Q: The binder covers a face of beta strands and their adjoining loops on ferroxidase from Galdieria.

The target sequence is: MITKLFCYDSVAKRYSNSLIRSFSSGILQSKQKFSTNTLSSPQQATAENWSEQDYILQADKTLEDLYDCLAEQGYEKVPNFDVELSQGVLTFKLDENRTYVLNTQRPNRQLWLSSPFSGPWRFSWNFTQREWKSTRTGIQLRTLLNEELKGLVGIHIPPEEVS

The starting design, a helical minibinder of 66 residues, is: DDDDEFEKLAKKFKKIAEKVDKSDEEAEEFRDMFTEGIENAQDIKQKAALLKNFLKQFKNFIKAAQ

Computed backbone of the complex, before any changes:
Amino acid sequence: MITKLFCYDSVAKRYSNSLIRSFSSGILQSKQKFSTNTLSSPQQATAENWSEQDYILQADKTLEDLYDCLAEQGYEKVPNFDVELSQGVLTFKLDENRTYVLNTQRPNRQLWLSSPFSGPWRFSWNFTQREWKSTRTGIQLRTLLNEELKGLVGIHIPPEEVS
Amino acid sequence: DDDDEFEKLAKKFKKIAEKVDKSDEEAEEFRDMFTEGIENAQDIKQKAALLKNFLKQFKNFIKAAQ
Repeated sequence: MITKLFCYDSVAKRYSNSLIRSFSSGILQSKQKFSTNTLSSPQQATAENWSEQDYILQADKTLEDLYDCLAEQGYEKVPNFDVELSQGVLTFKLDENRTYVLNTQRPNRQLWLSSPFSGPWRFSWNFTQREWKSTRTGIQLRTLLNEELKGLVGIHIPPEEVS
Repeated sequence: DDDDEFEKLAKKFKKIAEKVDKSDEEAEEFRDMFTEGIENAQDIKQKAALLKNFLKQFKNFIKAAQ
């Protein structure tokens, strides 16, 4: 209750304030940075030899595993639950007002999470521990999701599976 | 046409984003993350998917604030 009430009110109040120019410039300019790394060896991967394709495989696997976990539990436990995975974008709804978006970000080789309770997060792959960790706090992606969803709706997100 | 659909979605997102106050630090961080995320998307299909889903999230936040 406290986490939901606190995060929800905070985000809602912040959204009552408006913004303008920097967004429209960014949308219209559609600039992209490209990586040309092509090395692939997932079990031996380091930052130096981790290709864009290796990133895509790991990121897509993470999104697919989360999709399966959420679909397995969410439709049973949450009355208006919905989950969708398409084009490297995982979206799931706890209701009309609480939507999560988790997406791939190839140029940065990250996963980006937009939580309706805790706000925006960016995760990088930790090669030693083989898990997605927040670039700001170091919390694991699955730990963050498990803590938020378990307390709110009883959905459990298991730790990152090494494969 | 994917370019036409992207332009329509982008205009709609711009209108919704104008309702977010610049003094709201978290709303600005969301706007910046969405903008950068769309710019960095892998192809036009992902850009459209991201824009569509971010529009849903913004509409939900604005509706909840009312």

How are its variants judged?

A: Every structure and binding outcome here is a computational prediction, with no assay behind it. Each variant is built on and compared with the incumbent, the best design so far.

Q: What comes of Phe13Val, Arg31Glu and Phe54Gln in the binder?

A: They are expected to hurt, so the starting design stays. Phe54 rests against target Val101, while the other two make no lasting target contact. The variant cannot be placed reliably, leaving the cause unclear.

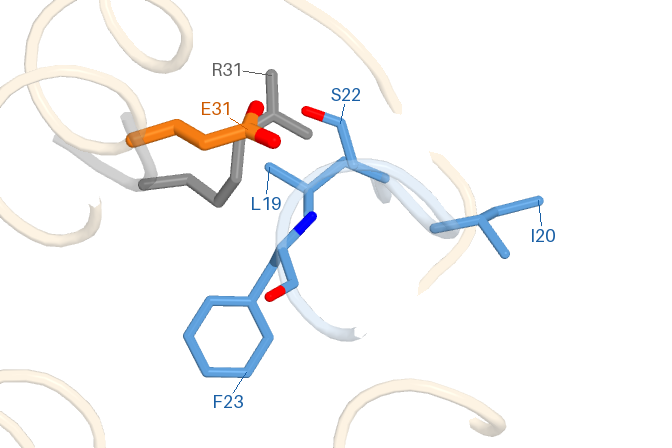
Arg31Glu is overlaid on the earlier pose near target Leu19 and Phe23, with the old side chain gray, the new orange and target residues blue. Throughout, dashed lines are the polar contacts of just the one model drawn; the discussion ignores those that don't recur across predictions.

Q: And Glu26Leu with Ala49Leu?

A: This pair is expected to help greatly and becomes the incumbent. Ala49 only grazes target Val89, whereas Leu49 lies against target Ser86, Gln87 and Val89. Position 26 goes from brushing target Gly119 to meeting target Phe6 as the binder shifts. The leucines plausibly bury more surface, though neither can take the credit alone.

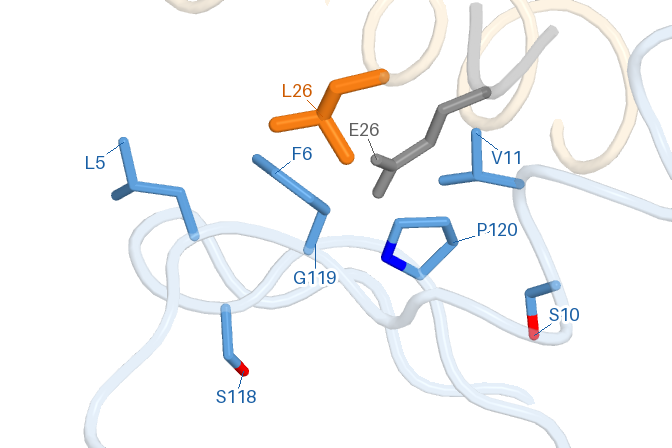
Glu26Leu is shown with target Phe6, Gly119 and Pro120.

Q: What about Gly37Asn, Asp43Asn and Gln57Ser?

A: They are computed to be favorable and are kept. Gly37 offers target Gln105 only a backbone hydrogen bond; Asn37, whose amide can both donate and accept, bonds to target Asn103 and Gln105 and touches Trp112. Asn43 turns a glancing contact with target Gln87 into a hydrogen bond, and Ser57 preserves glutamine's bonds to target Thr99 and Ser114. In the adjusted pose, binder Glu29 gains a salt bridge to target Arg122.

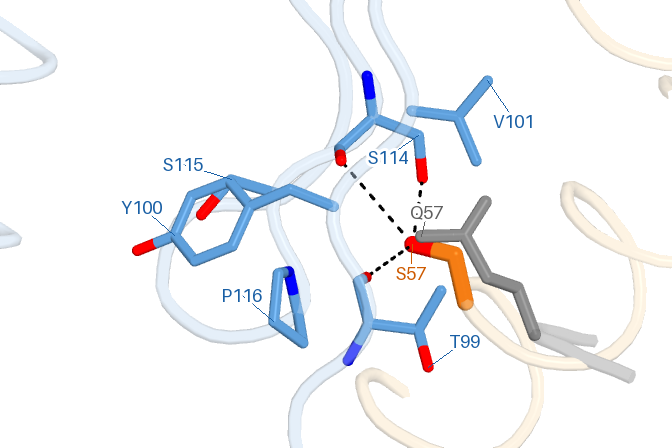
Gln57Ser appears beside target Thr99 and Ser114.

Q: How do Leu26Val and Ser57Tyr fare?

A: They are expected to hurt badly. Leu26 now sits against target Pro120, a contact valine loses. Tyr57 gives up serine's hydrogen bonds and meets target Ser118 and Gly119 in a different binding arrangement, suggesting that the ring is too bulky for the original site.

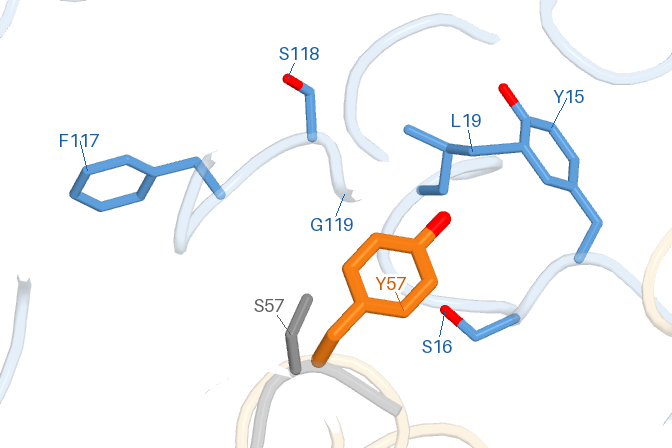
Ser57Tyr is shown near target Ser118 and Gly119, with the old binder overlaid on the new pose.

Q: What do Glu29Gln and Phe30Arg do?

A: The pair is computed to be strongly unfavorable. Neutral Gln29 loses the salt bridge to target Arg122. Arg30 trades the ring's contact with target Gly119 and Pro120 for a bond to the Ser118 backbone, and the binder sits differently. A more positive helix may suit the neighborhood of that target arginine poorly.

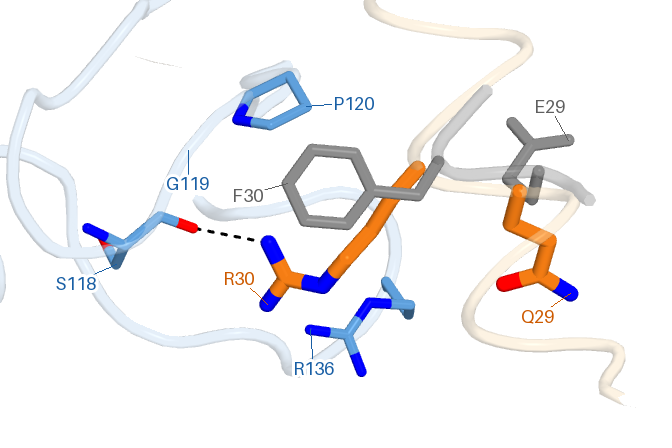
Phe30Arg and Glu29Gln appear with target Ser118, Pro120 and Arg136.

Q: And Leu26Gly, Asn43Phe and Phe61Gln?

A: These are expected to hurt severely, and no dependable pose emerges. In the incumbent, Leu26 and Phe61 cover the target stretch from Pro116 to Pro120, while Asn43 bonds to target Gln87. Removing that nonpolar cover and the amide may undermine both patches.

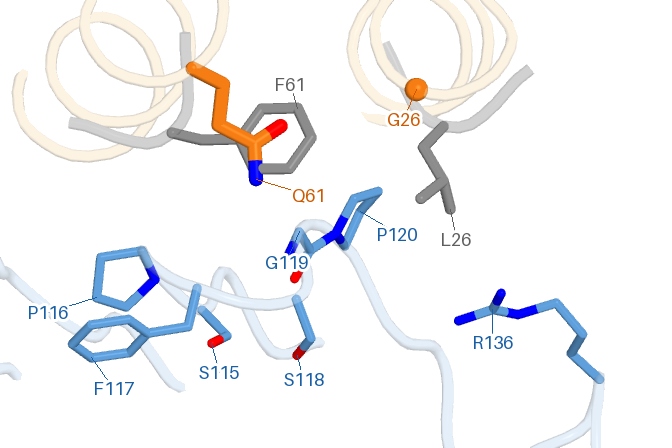
Phe61Gln and Leu26Gly are shown along target Ser115 through Pro120.

Q: What follows from Leu26Thr, Asn40Leu and Leu50Ala?

A: The result is computed to be very unfavorable, with no trustworthy placement. Asn40 bonds to target Gln105, which a leucine side chain cannot do. Shortening Leu50 and Leu26 probably also sacrifices packing against target Val89, Asn103 and Pro120.

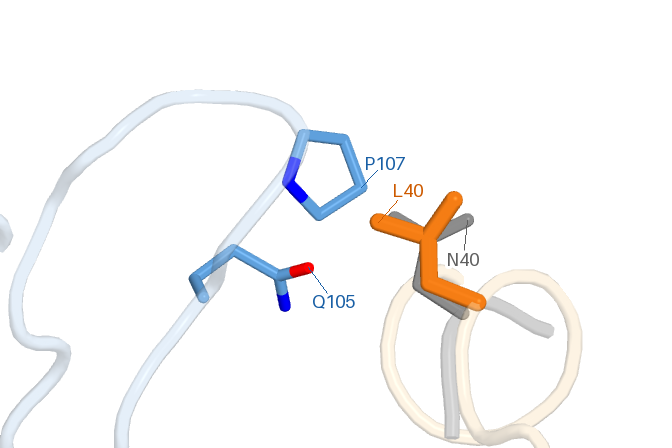
Asn40Leu is overlaid on the earlier pose beside target Gln105 and Pro107.

Q: How about Asn43Asp, Leu49Lys and Asn60Ser?

A: They are expected to hurt substantially. Both newly charged residues lose their hold around target Gln87, perhaps because they prefer water. Ser60 retains a bond to the target's Asn97 backbone but lacks asparagine's bonds to target Thr99.

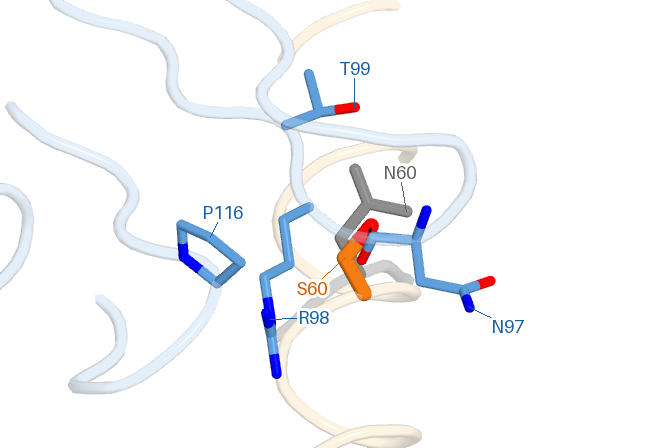
Asn60Ser appears with target Asn97, Thr99 and Pro116.

Q: What happens with Phe54Thr and Lys56Glu?

A: This variant is expected to help and takes over as incumbent. Phe54, by now against target Ser114, gives way to a threonine touching target Val101. Glu56 contacts target Thr99 as lysine does, while binder Ser57 loses its bond to target Ser114. These contacts do not readily explain the gain.

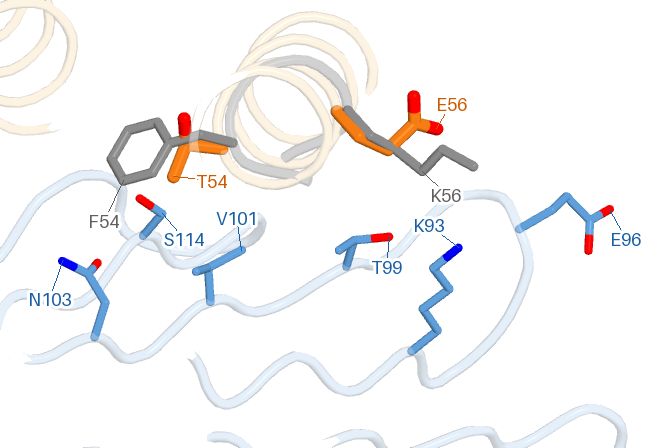
Phe54Thr and Lys56Glu are shown with target Thr99, Val101 and Ser114.

Q: And Phe30Gly, Gln42Glu and Asn60Gln?

A: Together they are computed to be favorable, and all carry forward. Glu42 adds a salt bridge to the existing contact with target Arg106. The longer Gln60 keeps backbone bonds to target Asn97 and Thr99 and also reaches the Glu96 backbone, while binder Ser57 regains its bond to target Ser114. Gly30 scarcely reaches target Pro120, so the ring seems dispensable in this combination.

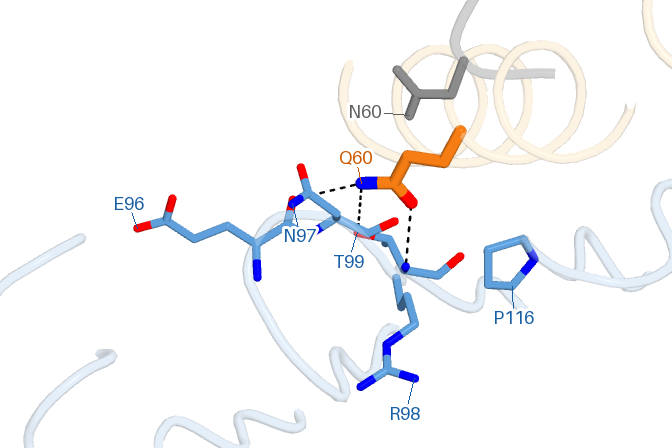
Asn60Gln appears beside target Glu96, Asn97, Arg98 and Thr99.

Q: What about Leu26Gln, Asn40Asp and Gln60Ser?

A: They are expected to hurt considerably. Gln26 still touches target Pro120 and adds a backbone bond to Ser118, and Asp40 keeps asparagine's contacts. Ser60, however, loses target Glu96 and Thr99, and the shifted binder loses contacts at positions 37, 54 and 57. Serine may simply be too short.

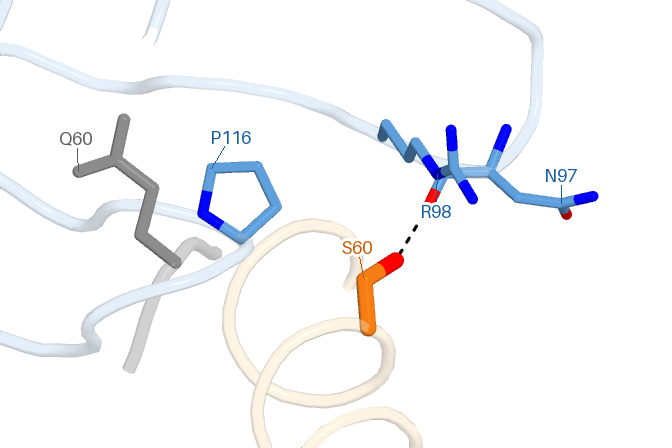
Gln60Ser is shown with target Asn97, Arg98 and Pro116.

Q: How do Leu26Gly, Leu50Glu and Gln60Lys compare?

A: They are computed to be highly unfavorable, and the pose is uncertain. Plausible costs include uncovering target Pro120, putting a charge against target Val89 and dismantling the hydrogen bonds of binder Gln60.

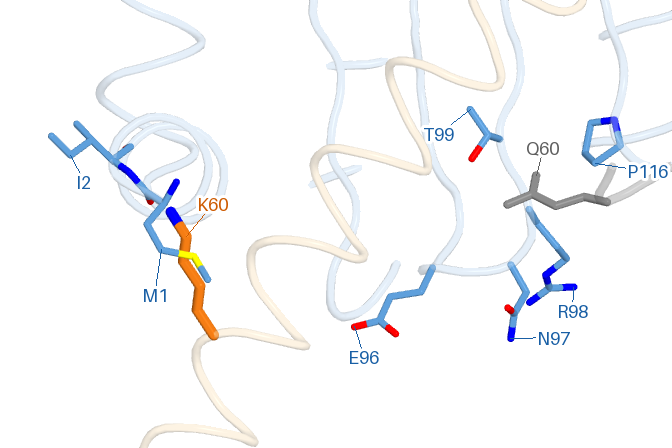
Gln60Lys is overlaid on the earlier pose near target Glu96, Asn97 and Thr99.

Q: What comes of Ala10Leu, Arg31Lys and Thr35Ile?

A: They are expected to help, giving a new incumbent. None holds a steady target contact before or after, and binder Ser57 loses its bond to target Ser114, so the interface offers no explanation. An effect on the binder's own helices is possible.

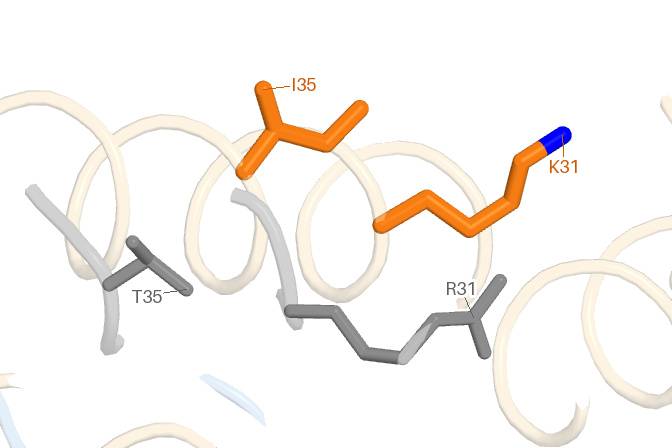
Arg31Lys and Thr35Ile are shown with no target residue near enough to draw.

Q: And Asp2Leu, Ser23Asp and Asn40Phe?

A: This set is computed to be roughly neutral, so the incumbent stands. Positions 2 and 23 stay off the interface. Phe40 keeps target Pro107 and adds Tyr15, but binder positions 37 and 40 both lose bonds to target Gln105. New packing may offset the lost bonding.

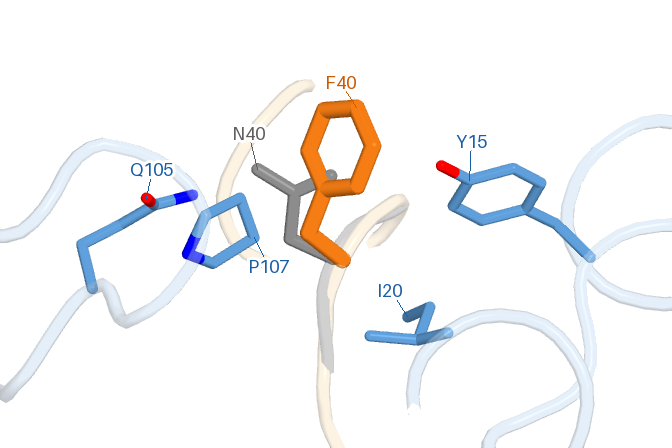
Asn40Phe appears with target Tyr15, Gln105 and Pro107.

Q: What do Ile38Val, Ile44Pro and Gln46His do?

A: They are expected to hurt. Val38 only skims target Val11, and His46, like glutamine, bonds to target Gln87. Pro44 makes no lasting contact but may alter the start of the third helix: neighboring Glu42, Lys45 and Leu49 each lose some packing as the binder moves.

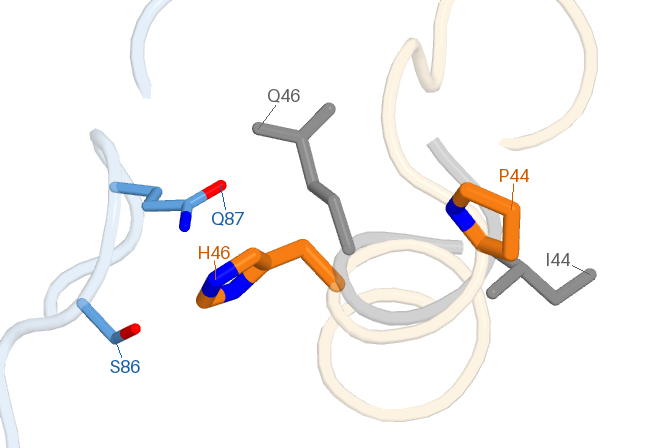
Gln46His and Ile44Pro are shown near target Ser86 and Gln87.

Q: How about Asn40Gln, Leu49Ile and Phe61Met?

A: This variant is computed to be markedly unfavorable. Gln40 and Ile49 retain their predecessors' partners, with Gln40 adding a bond to target Asn108. Met61 keeps target Pro116 and Gly119 but loses Phe117 and Ser118, and binder Gln60 drops its bond to target Asn97. A flat ring may fit this loop better, though that change is not isolated.

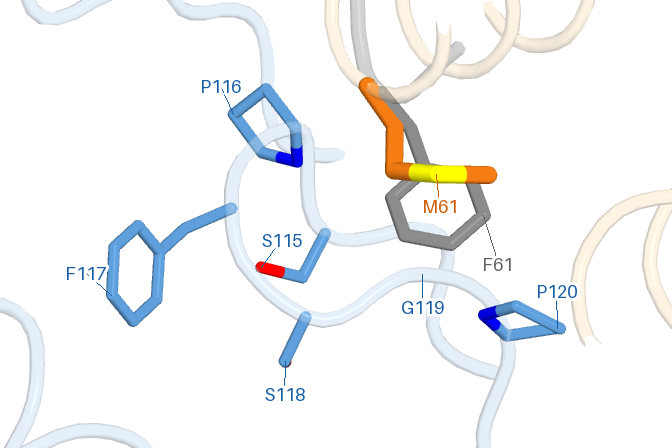
Phe61Met appears with target Pro116, Phe117, Ser118 and Gly119.

Q: Which design is best overall?

A: It is the incumbent completed by Ala10Leu, Arg31Lys and Thr35Ile, which also carries Glu26Leu, Phe30Gly, Gly37Asn, Gln42Glu, Asp43Asn, Ala49Leu, Phe54Thr, Lys56Glu, Gln57Ser and Asn60Gln. Together these are expected to help greatly relative to the start, and the interface is predicted with confidence.

Its sequence is: DDDDEFEKLLKKFKKIAEKVDKSDELAEEGKDMFIENIENAENIKQKALLLKNTLESFKQFIKAAQ

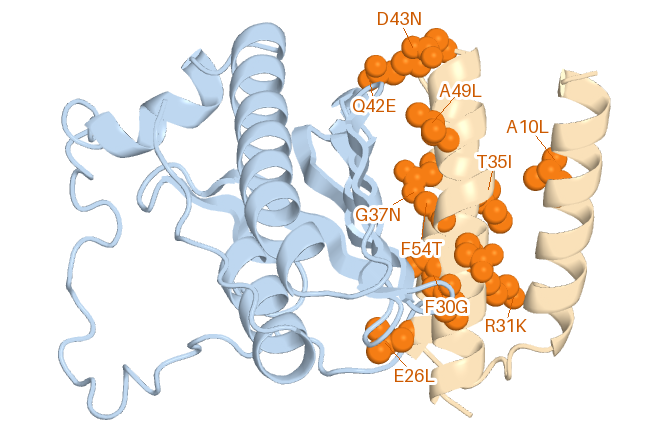
The final complex shows the target in pale blue and the binder in pale orange, with side chains that differ from the start as orange spheres.

Q: What does this target want from a binder?

A: The predictions favor leucines at binder positions 49 and 50 over target Val89, leucine at 26, and phenylalanine at 61 against the target's Pro116 loop. Binder Met33 covers target Trp112.

Around these, they favor amides: binder Asn37 and Asn40 at target Gln105, Asn43 and Gln46 at target Gln87, Asn53 at target Thr91, and Gln60 along the target's Glu96 to Thr99 backbone. Binder glutamates 29 and 36 pair with target Arg122, and Glu42 with target Arg106.

They argue against replacing binder Leu26 or Phe61, placing charge at 49 or 50, putting a bulky ring at 57, or shortening 60 to serine. Since the mutations come in groups, each single-position preference remains an inference.